A helical surface that mixes aromatic rings with lysines, arginines and glutamates poses two chemical problems at once: a binder has to cover the nonpolar patches while leaving nearby charges either paired or in water. The target here, an Hpt domain-containing protein from Eubacteriales, presented such a surface to a 124-residue nanobody. Nothing was tested at the bench; all structures and effects on binding were computed.

Target sequence: MSLYKFYRAIDGDFEAACRRFYNENMLQKFLIRFLDEPCCAELNDALGRHDRDAAIKAVHTLTGQARSFGFIRLEKKSAALLQALRGNRDEEITELRYEVTAEYIGIVQAIRSLASELGIFM

Starting nanobody: QVQLVESGGGLVQAGGSLTLSCVASGRTVSKLTMGWFRQAPGKEREFVAAIIRIEGITNYADSVKGRFTISRDDAKNTVYLQMNSLKPEETAVYYCAAVESFVFSDYPEDFYYWGQGTQVTVSS

Modelled complex:
Amino acid sequence: MSLYKFYRAIDGDFEAACRRFYNENMLQKFLIRFLDEPCCAELNDALGRHDRDAAIKAVHTLTGQARSFGFIRLEKKSAALLQALRGNRDEEITELRYEVTAEYIGIVQAIRSLASELGIFM
Amino acid sequence: QVQLVESGGGLVQAGGSLTLSCVASGRTVSKLTMGWFRQAPGKEREFVAAIIRIEGITNYADSVKGRFTISRDDAKNTVYLQMNSLKPEETAVYYCAAVESFVFSDYPEDFYYWGQGTQVTVSS
Repeated sequence: MSLYKFYRAIDGDFEAACRRFYNENMLQKFLIRFLDEPCCAELNDALGRHDRDAAIKAVHTLTGQARSFGFIRLEKKSAALLQALRGNRDEEITELRYEVTAEYIGIVQAIRSLASELGIFM
Repeated sequence: QVQLVESGGGLVQAGGSLTLSCVASGRTVSKLTMGWFRQAPGKEREFVAAIIRIEGITNYADSVKGRFTISRDDAKNTVYLQMNSLKPEETAVYYCAAVESFVFSDYPEDFYYWGQGTQVTVSS
């Protein structure tokens, strides 16, 4: 059991993700490709440079990706970070940046475990 | 910064055909998920079609499936919407939209860049 185990590990919405990607095969393909998406790295780079417009763009994109994949916790945290950035709430931005990054890392590790189970990186 | 400019709208008889164009600048269209949305007076903006970056996978609203075709011309940095067998209820402003990610989305809020829109009027 690969996709069910993955979604349970990240507390995600497997059924919604399957519906959005039409089937499990398509969902699996795009989960692997998510590893190459730059928006979390771009978010952290923008925040380090104090470039709020770039950070808003990156976190907006990350929120849309999280919604598409059914990454419930990432979607909630990144949407909150987006609102904090739009509202210039610096204290919240620092805390939410950590939470978004931690959730993203957990999802990436879970995707790598999924890929290993399926033999994709072998 | 990505900019999107729609064209090709106009007046057409019911049952007729029309092709909309969206020229992108600032980014190659193959690096974007591009979509078409439409908004009739007094209604919310609704999804029509999208083409997903990289693989070019297409997605259509059920109401247009089989009649509309979205396509991409990388050389012209343009996305097209071919609309056939048009119905009066498809009268709306049609908007081109884009985002720099490969997501399957039919929600306007998941798209970051928007054009100004082009009017399509389908007469009875």

Residues were numbered sequentially along each chain, not by an antibody scheme. The nanobody met the target through its CDR2 and CDR3 loops. Each variant was made from, and compared with, the parent, meaning the best design so far.

The first variant carried S101Y, F102L, F104Y and S105N, all in CDR3. Binder F102 had rested against target F30 and E37, and binder F104 against target R20, F21, Y22 and F30, with a backbone hydrogen bond to target S68. Both serines had only grazed the surface. In the model, these swaps rendered the binder far less sticky toward the target. No reliable pose emerged. Disturbed aromatic packing was a plausible cause, though no single swap could be blamed.

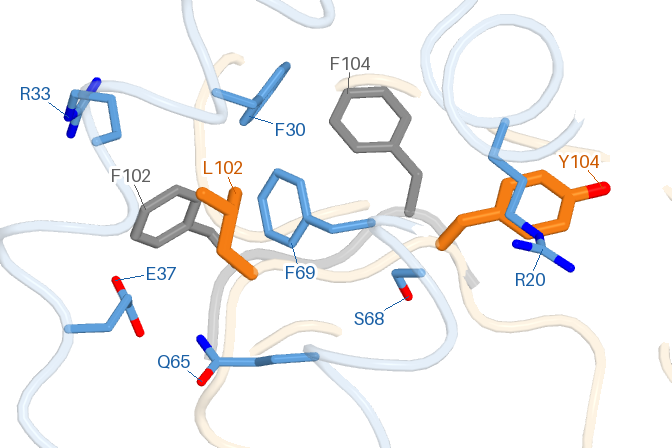
F102L and F104Y near target R20, F30, E37 and S68, with old side chains gray, new ones orange and target residues blue. The close-ups each come from a single predicted structure, whose polar contacts are dashed; the text counts only contacts that most of the models share.

The next variant combined E100I, F102G, F104W and Y113L. Besides the two phenylalanines, it replaced two CDR3 partners of target K57: E100, through a salt bridge, and Y113, through a hydrogen bond. Predicted binding deteriorated sharply, and the binder could not be placed with confidence. Glycine cannot fill a ring's space, and aliphatic side chains cannot pair with lysine's charge, so several losses probably added up.

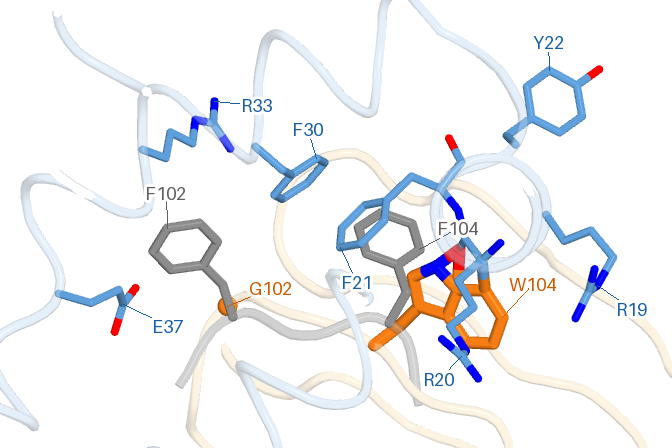
F104W and F102G near target F21, Y22, F30 and E37.

R53E, E55I, F104E and D110Q spanned both loops. Binder R53 had formed a salt bridge with target E37, binder E55 with target K29 and R33, and binder D110 with target R67, while binder F104 had covered the aromatic patch. The predicted direction for binding was steeply downward. The pose was uncertain, but the swaps removed complementary charges and offered a carboxylate to a largely nonpolar surface, both likely costs.

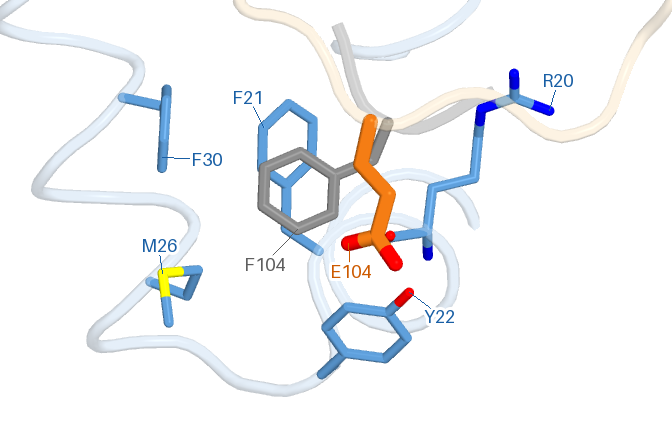
F104E, laid onto the parent's pose, near target R20, F21, Y22, M26 and F30.

R53N, F102H, E109W and D110T altered the salt bridges to target E37 and R67, the ring against target F30, and binder E109, whose backbone had hydrogen-bonded to target H60. The swaps left the binder far less sticky in the prediction, with no dependable pose. Lost charge pairs and a more polar ring at position 102 may have contributed.

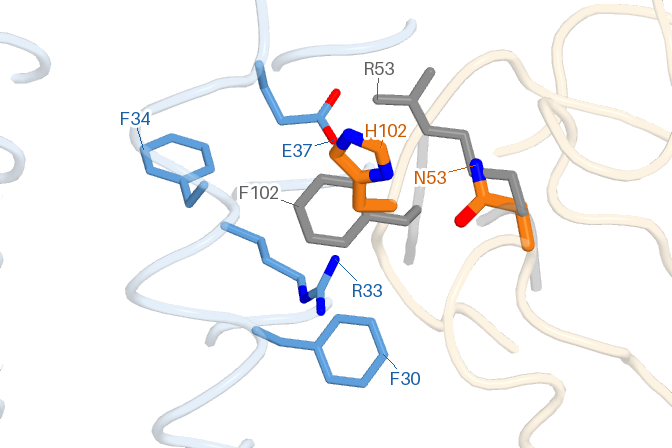
F102H and R53N near target F30, R33, F34 and E37.

E55D and E100Q changed two binder glutamates, the first paired with target K29 and R33, the second with target K57. Computed binding deteriorated, and the new contacts could not be trusted. Even conservative swaps can plausibly weaken salt bridges: aspartate keeps the charge but shortens the reach, whereas glutamine keeps the reach but drops the charge.

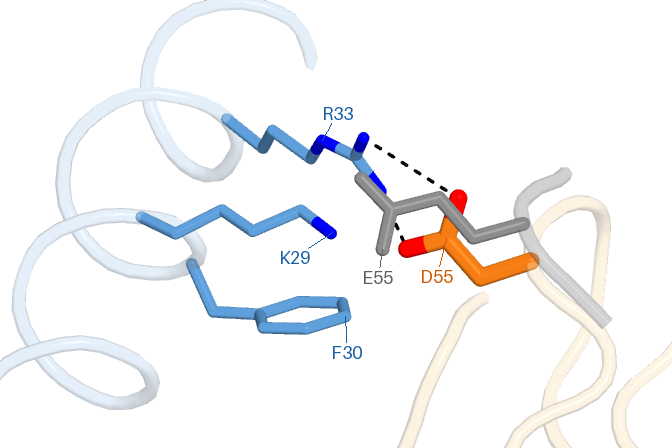
E55D near target K29, F30 and R33.

Y107D replaced a CDR3 tyrosine that had lain against target R67. Predicted binding moved neither up nor down, and the starting design remained the parent. The aspartate only brushed that arginine. Elsewhere, binder F102 gained packing against target F34, and binder E55 lost its packing against target R33. The tyrosine ring seemed dispensable, and placing an acid near an arginine did not guarantee a salt bridge.

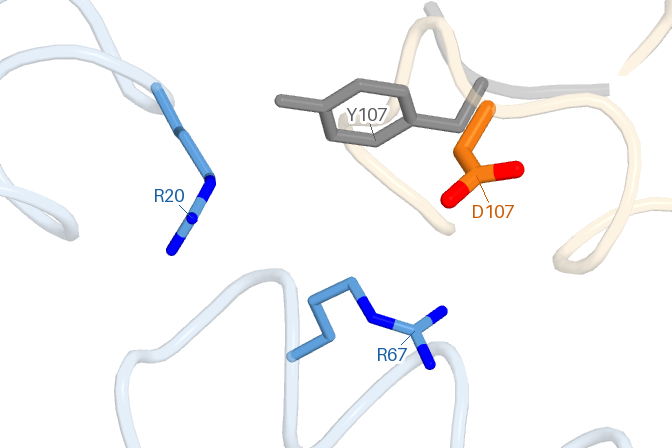
Y107D near target R20 and R67.

I57V and S101H came together. Binder I57, in CDR2, had leaned on target M26 and F30, while binder S101 had lightly touched target E37, T61 and Q65. The pair made the modelled binder less sticky and left its position unresolved. Valine may have covered less nonpolar surface, or histidine may have crowded the space beside the serine.

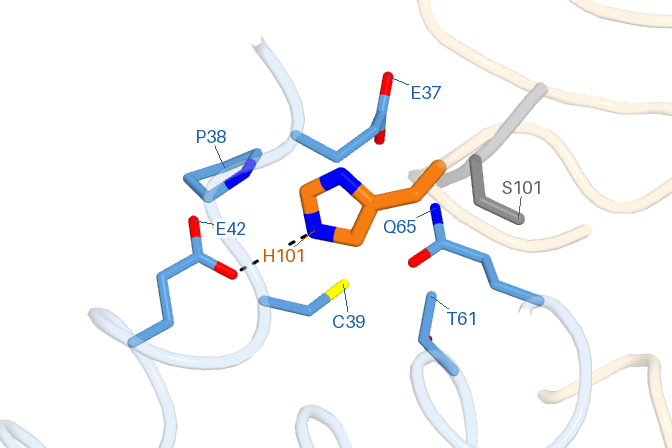
S101H near target E37, E42, T61 and Q65.

R53Y, E55D, S101D and F104L revisited the CDR2 salt bridges, the serine near target Q65 and the ring against target F21, Y22 and F30. Binding was predicted to deteriorate greatly, and no credible pose was found. Every variant that replaced binder F104 had fared badly, suggesting that the ring mattered, although other swaps always accompanied it.

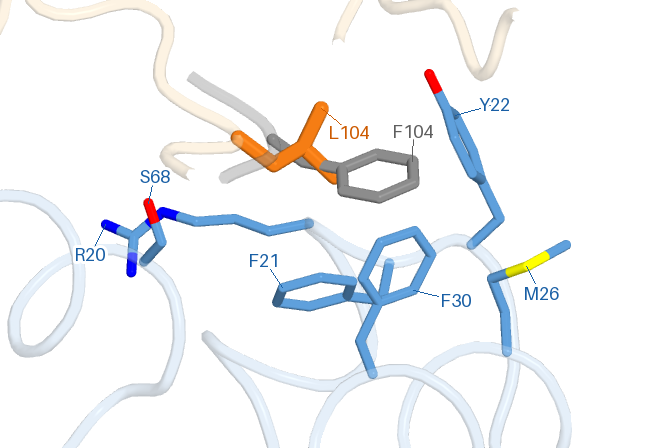
F104L near target R20, F21, Y22 and F30.

Y113F removed the CDR3 hydroxyl that had hydrogen-bonded to target K57. The predicted direction for binding was upward, and this variant became the parent. The phenylalanine made only marginal contact with the lysine, and binder E55 stopped packing against target R33. These contacts did not explain the gain.

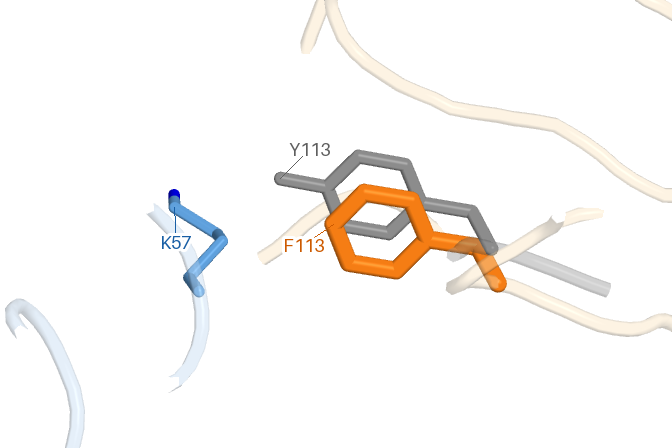
Y113F beside target K57.

The following variant joined I52L and F111Y with the reversal F113Y. Binder I52, in CDR2, had made no consistent contact, while binder F111 and F113 had skimmed target H60 and K57, respectively. In the model, the swaps rendered the binder stickier, and all three were carried forward.

Binder L52 now reached target F30, and binder Y111 still only skimmed target H60. Binder Y113 and N59 gained hydrogen bonds to target K57 and Y22, respectively. Binder S101 and F102 settled against target Q65, although the serine lost hydrogen bonds to target E37 and Q65, and binder I57 left target M26. Leucine's different branching may have improved the fit against the target's ring, but its contribution was not isolated.

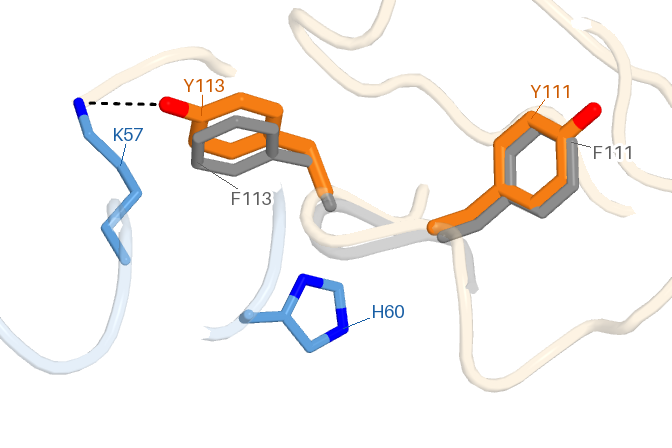
F113Y and F111Y near target K57 and H60.

V103T and S105V flanked binder F104. In this parent, binder V103 had nestled among target F21, F30, Q65, S68 and F69, and binder S105 had hydrogen-bonded to target R67. Predicted binding improved, and both swaps entered the parent.

Binder T103 kept the packing against target F21, Q65 and F69 and added a hydrogen bond to target S68. Binder V105 only grazed target G64 and R67, while binder F104 recovered packing against target F21, Y22 and F30. Threonine offers a hydroxyl on a valine-like frame, which probably suited this partly polar site, though either swap could have helped seat the loop.

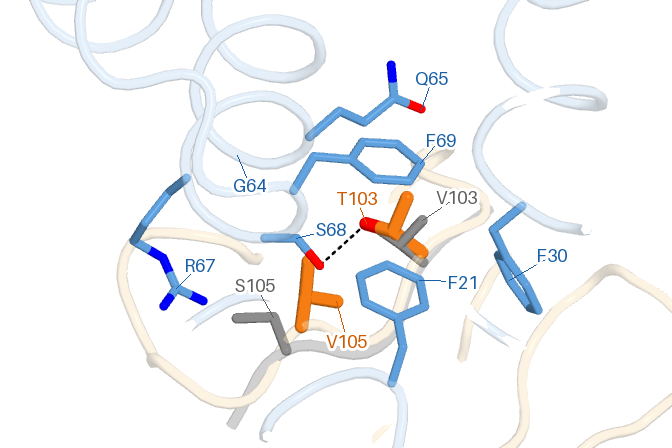
V103T and S105V near target F21, Q65, R67, S68 and F69.

N59M replaced the CDR2 asparagine hydrogen-bonded to target Y22. The computed direction for binding was downward, so the asparagine stayed. Methionine scarcely reached the tyrosine; binder F104 picked up target M26, and binder S101 lost its packing against target Q65. The missing hydrogen bond was the likeliest cost, since a thioether substitutes poorly for an amide.

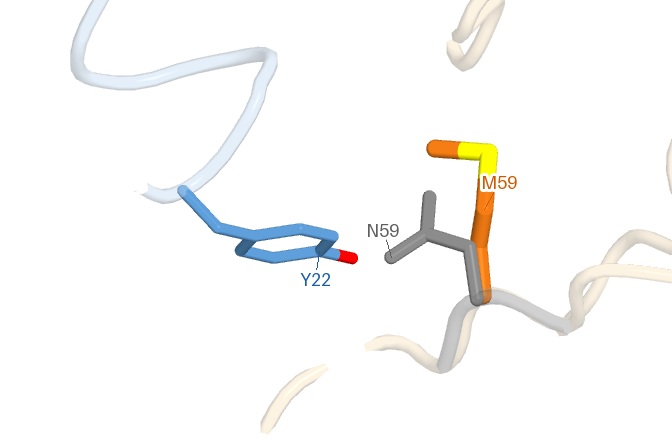
N59M beside target Y22.

R27F, L52F, E55N and S101K involved all three CDRs. Binder R27, in CDR1, had sat near the like charge of target K57. Binder L52 and S101 had rested on target F30 and Q65, respectively, and binder E55 had paired with target K29. The swaps were predicted to make the binder far less sticky, and none was kept. Without a trustworthy pose, crowding by the larger side chains at 52 and 101 was only a possible explanation.

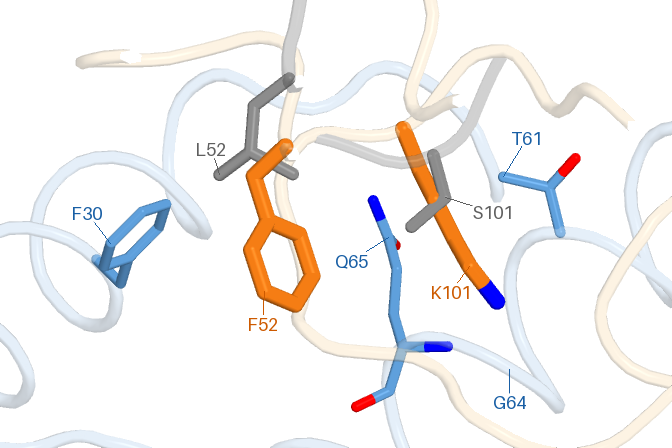
S101K and L52F near target F30, T61, G64 and Q65.

Y112F took the hydroxyl from a CDR3 ring that had lain against target K57 and H60. Predicted binding remained comparable, and the parent was unchanged. Phenylalanine kept both contacts, implying that the ring did the work here.

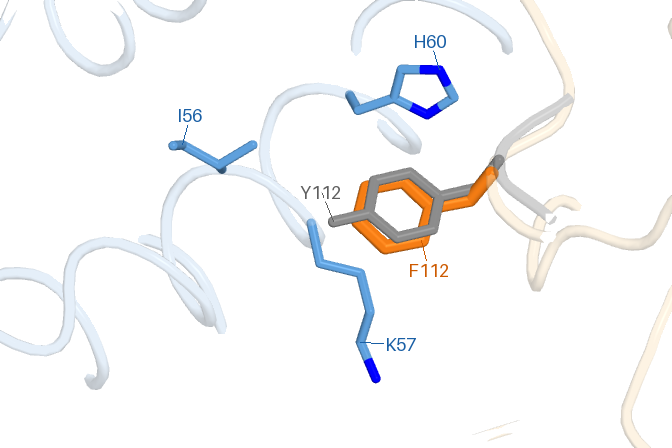
Y112F near target I56, K57 and H60.

Another variant combined E55W, V99T, S101G and Y112F. Binder E55 had formed a salt bridge with target K29, and binder V99 had brushed target T61. Binder S101 had pressed on target Q65, and binder Y112 on target K57 and H60. The prediction for binding pointed upward, and all four swaps were kept.

Binder W55 spread across target K29, F30 and R33, and binder F112 added target I56 to its contacts. Binder T99 and G101 touched the target only faintly, while binder E100 came near the like charge of target E42. Tryptophan can cover both a neighboring ring and the hydrocarbon stems of lysine and arginine, which may have repaid the lost salt bridge. Y112F alone had been neutral, but the credit could not be assigned to any one swap.

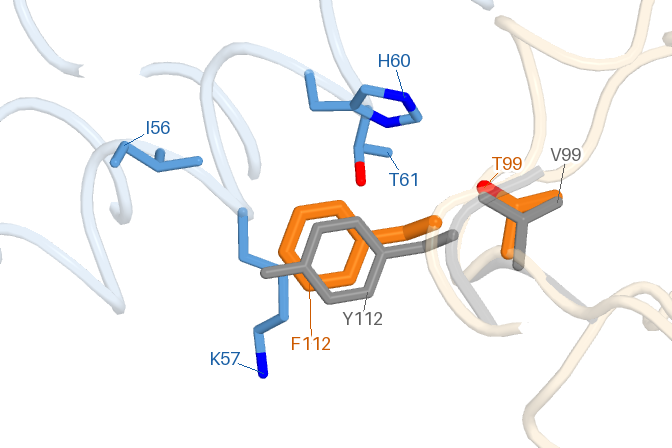
Y112F and V99T near target I56, K57, H60 and T61.

That variant was the best overall, with a confidently modelled interface and far better predicted binding than the start. It carried I52L, E55W, V99T, S101G, V103T, S105V, F111Y and Y112F, with position 113 back at tyrosine.

Final nanobody: QVQLVESGGGLVQAGGSLTLSCVASGRTVSKLTMGWFRQAPGKEREFVAAILRIWGITNYADSVKGRFTISRDDAKNTVYLQMNSLKPEETAVYYCAATEGFTFVDYPEDYFYWGQGTQVTVSS

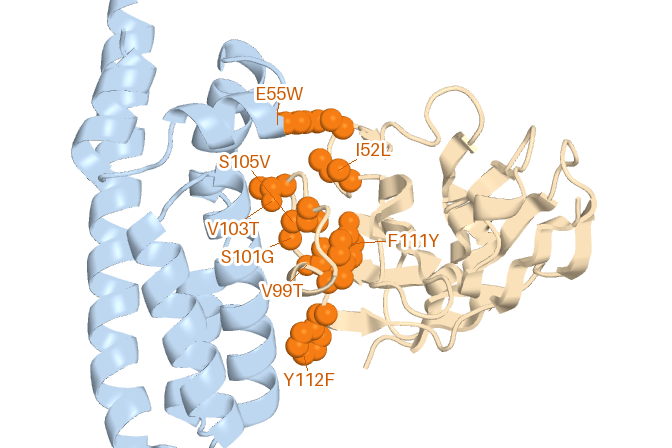
The whole final complex, with the target pale blue, the binder pale orange and side chains that differ from the start as orange spheres.

The predictions favored a binder that covered the target's aromatic patch, around F21, Y22, F30 and F69, with phenylalanines at CDR3 positions 102 and 104 and a threonine between them that hydrogen-bonded to target S68. Nonpolar CDR2 side chains at 52, 54, 55 and 57 gathered around target F30. At binder position 112, either phenylalanine or tyrosine served against target K57 and H60.

Around that core, the favored design kept polar partners: binder N59 for target Y22, and binder R53, E100 and D110 for target E37, K57 and R67, respectively. The binder's ring at 107 and hydroxyl at 113 appeared optional. The predictions argued against giving up the hydrogen bond at 59. More tentatively, because those swaps came in groups, they also argued against a bulky residue at 101, replacing the central phenylalanines, or disturbing several salt bridges at once.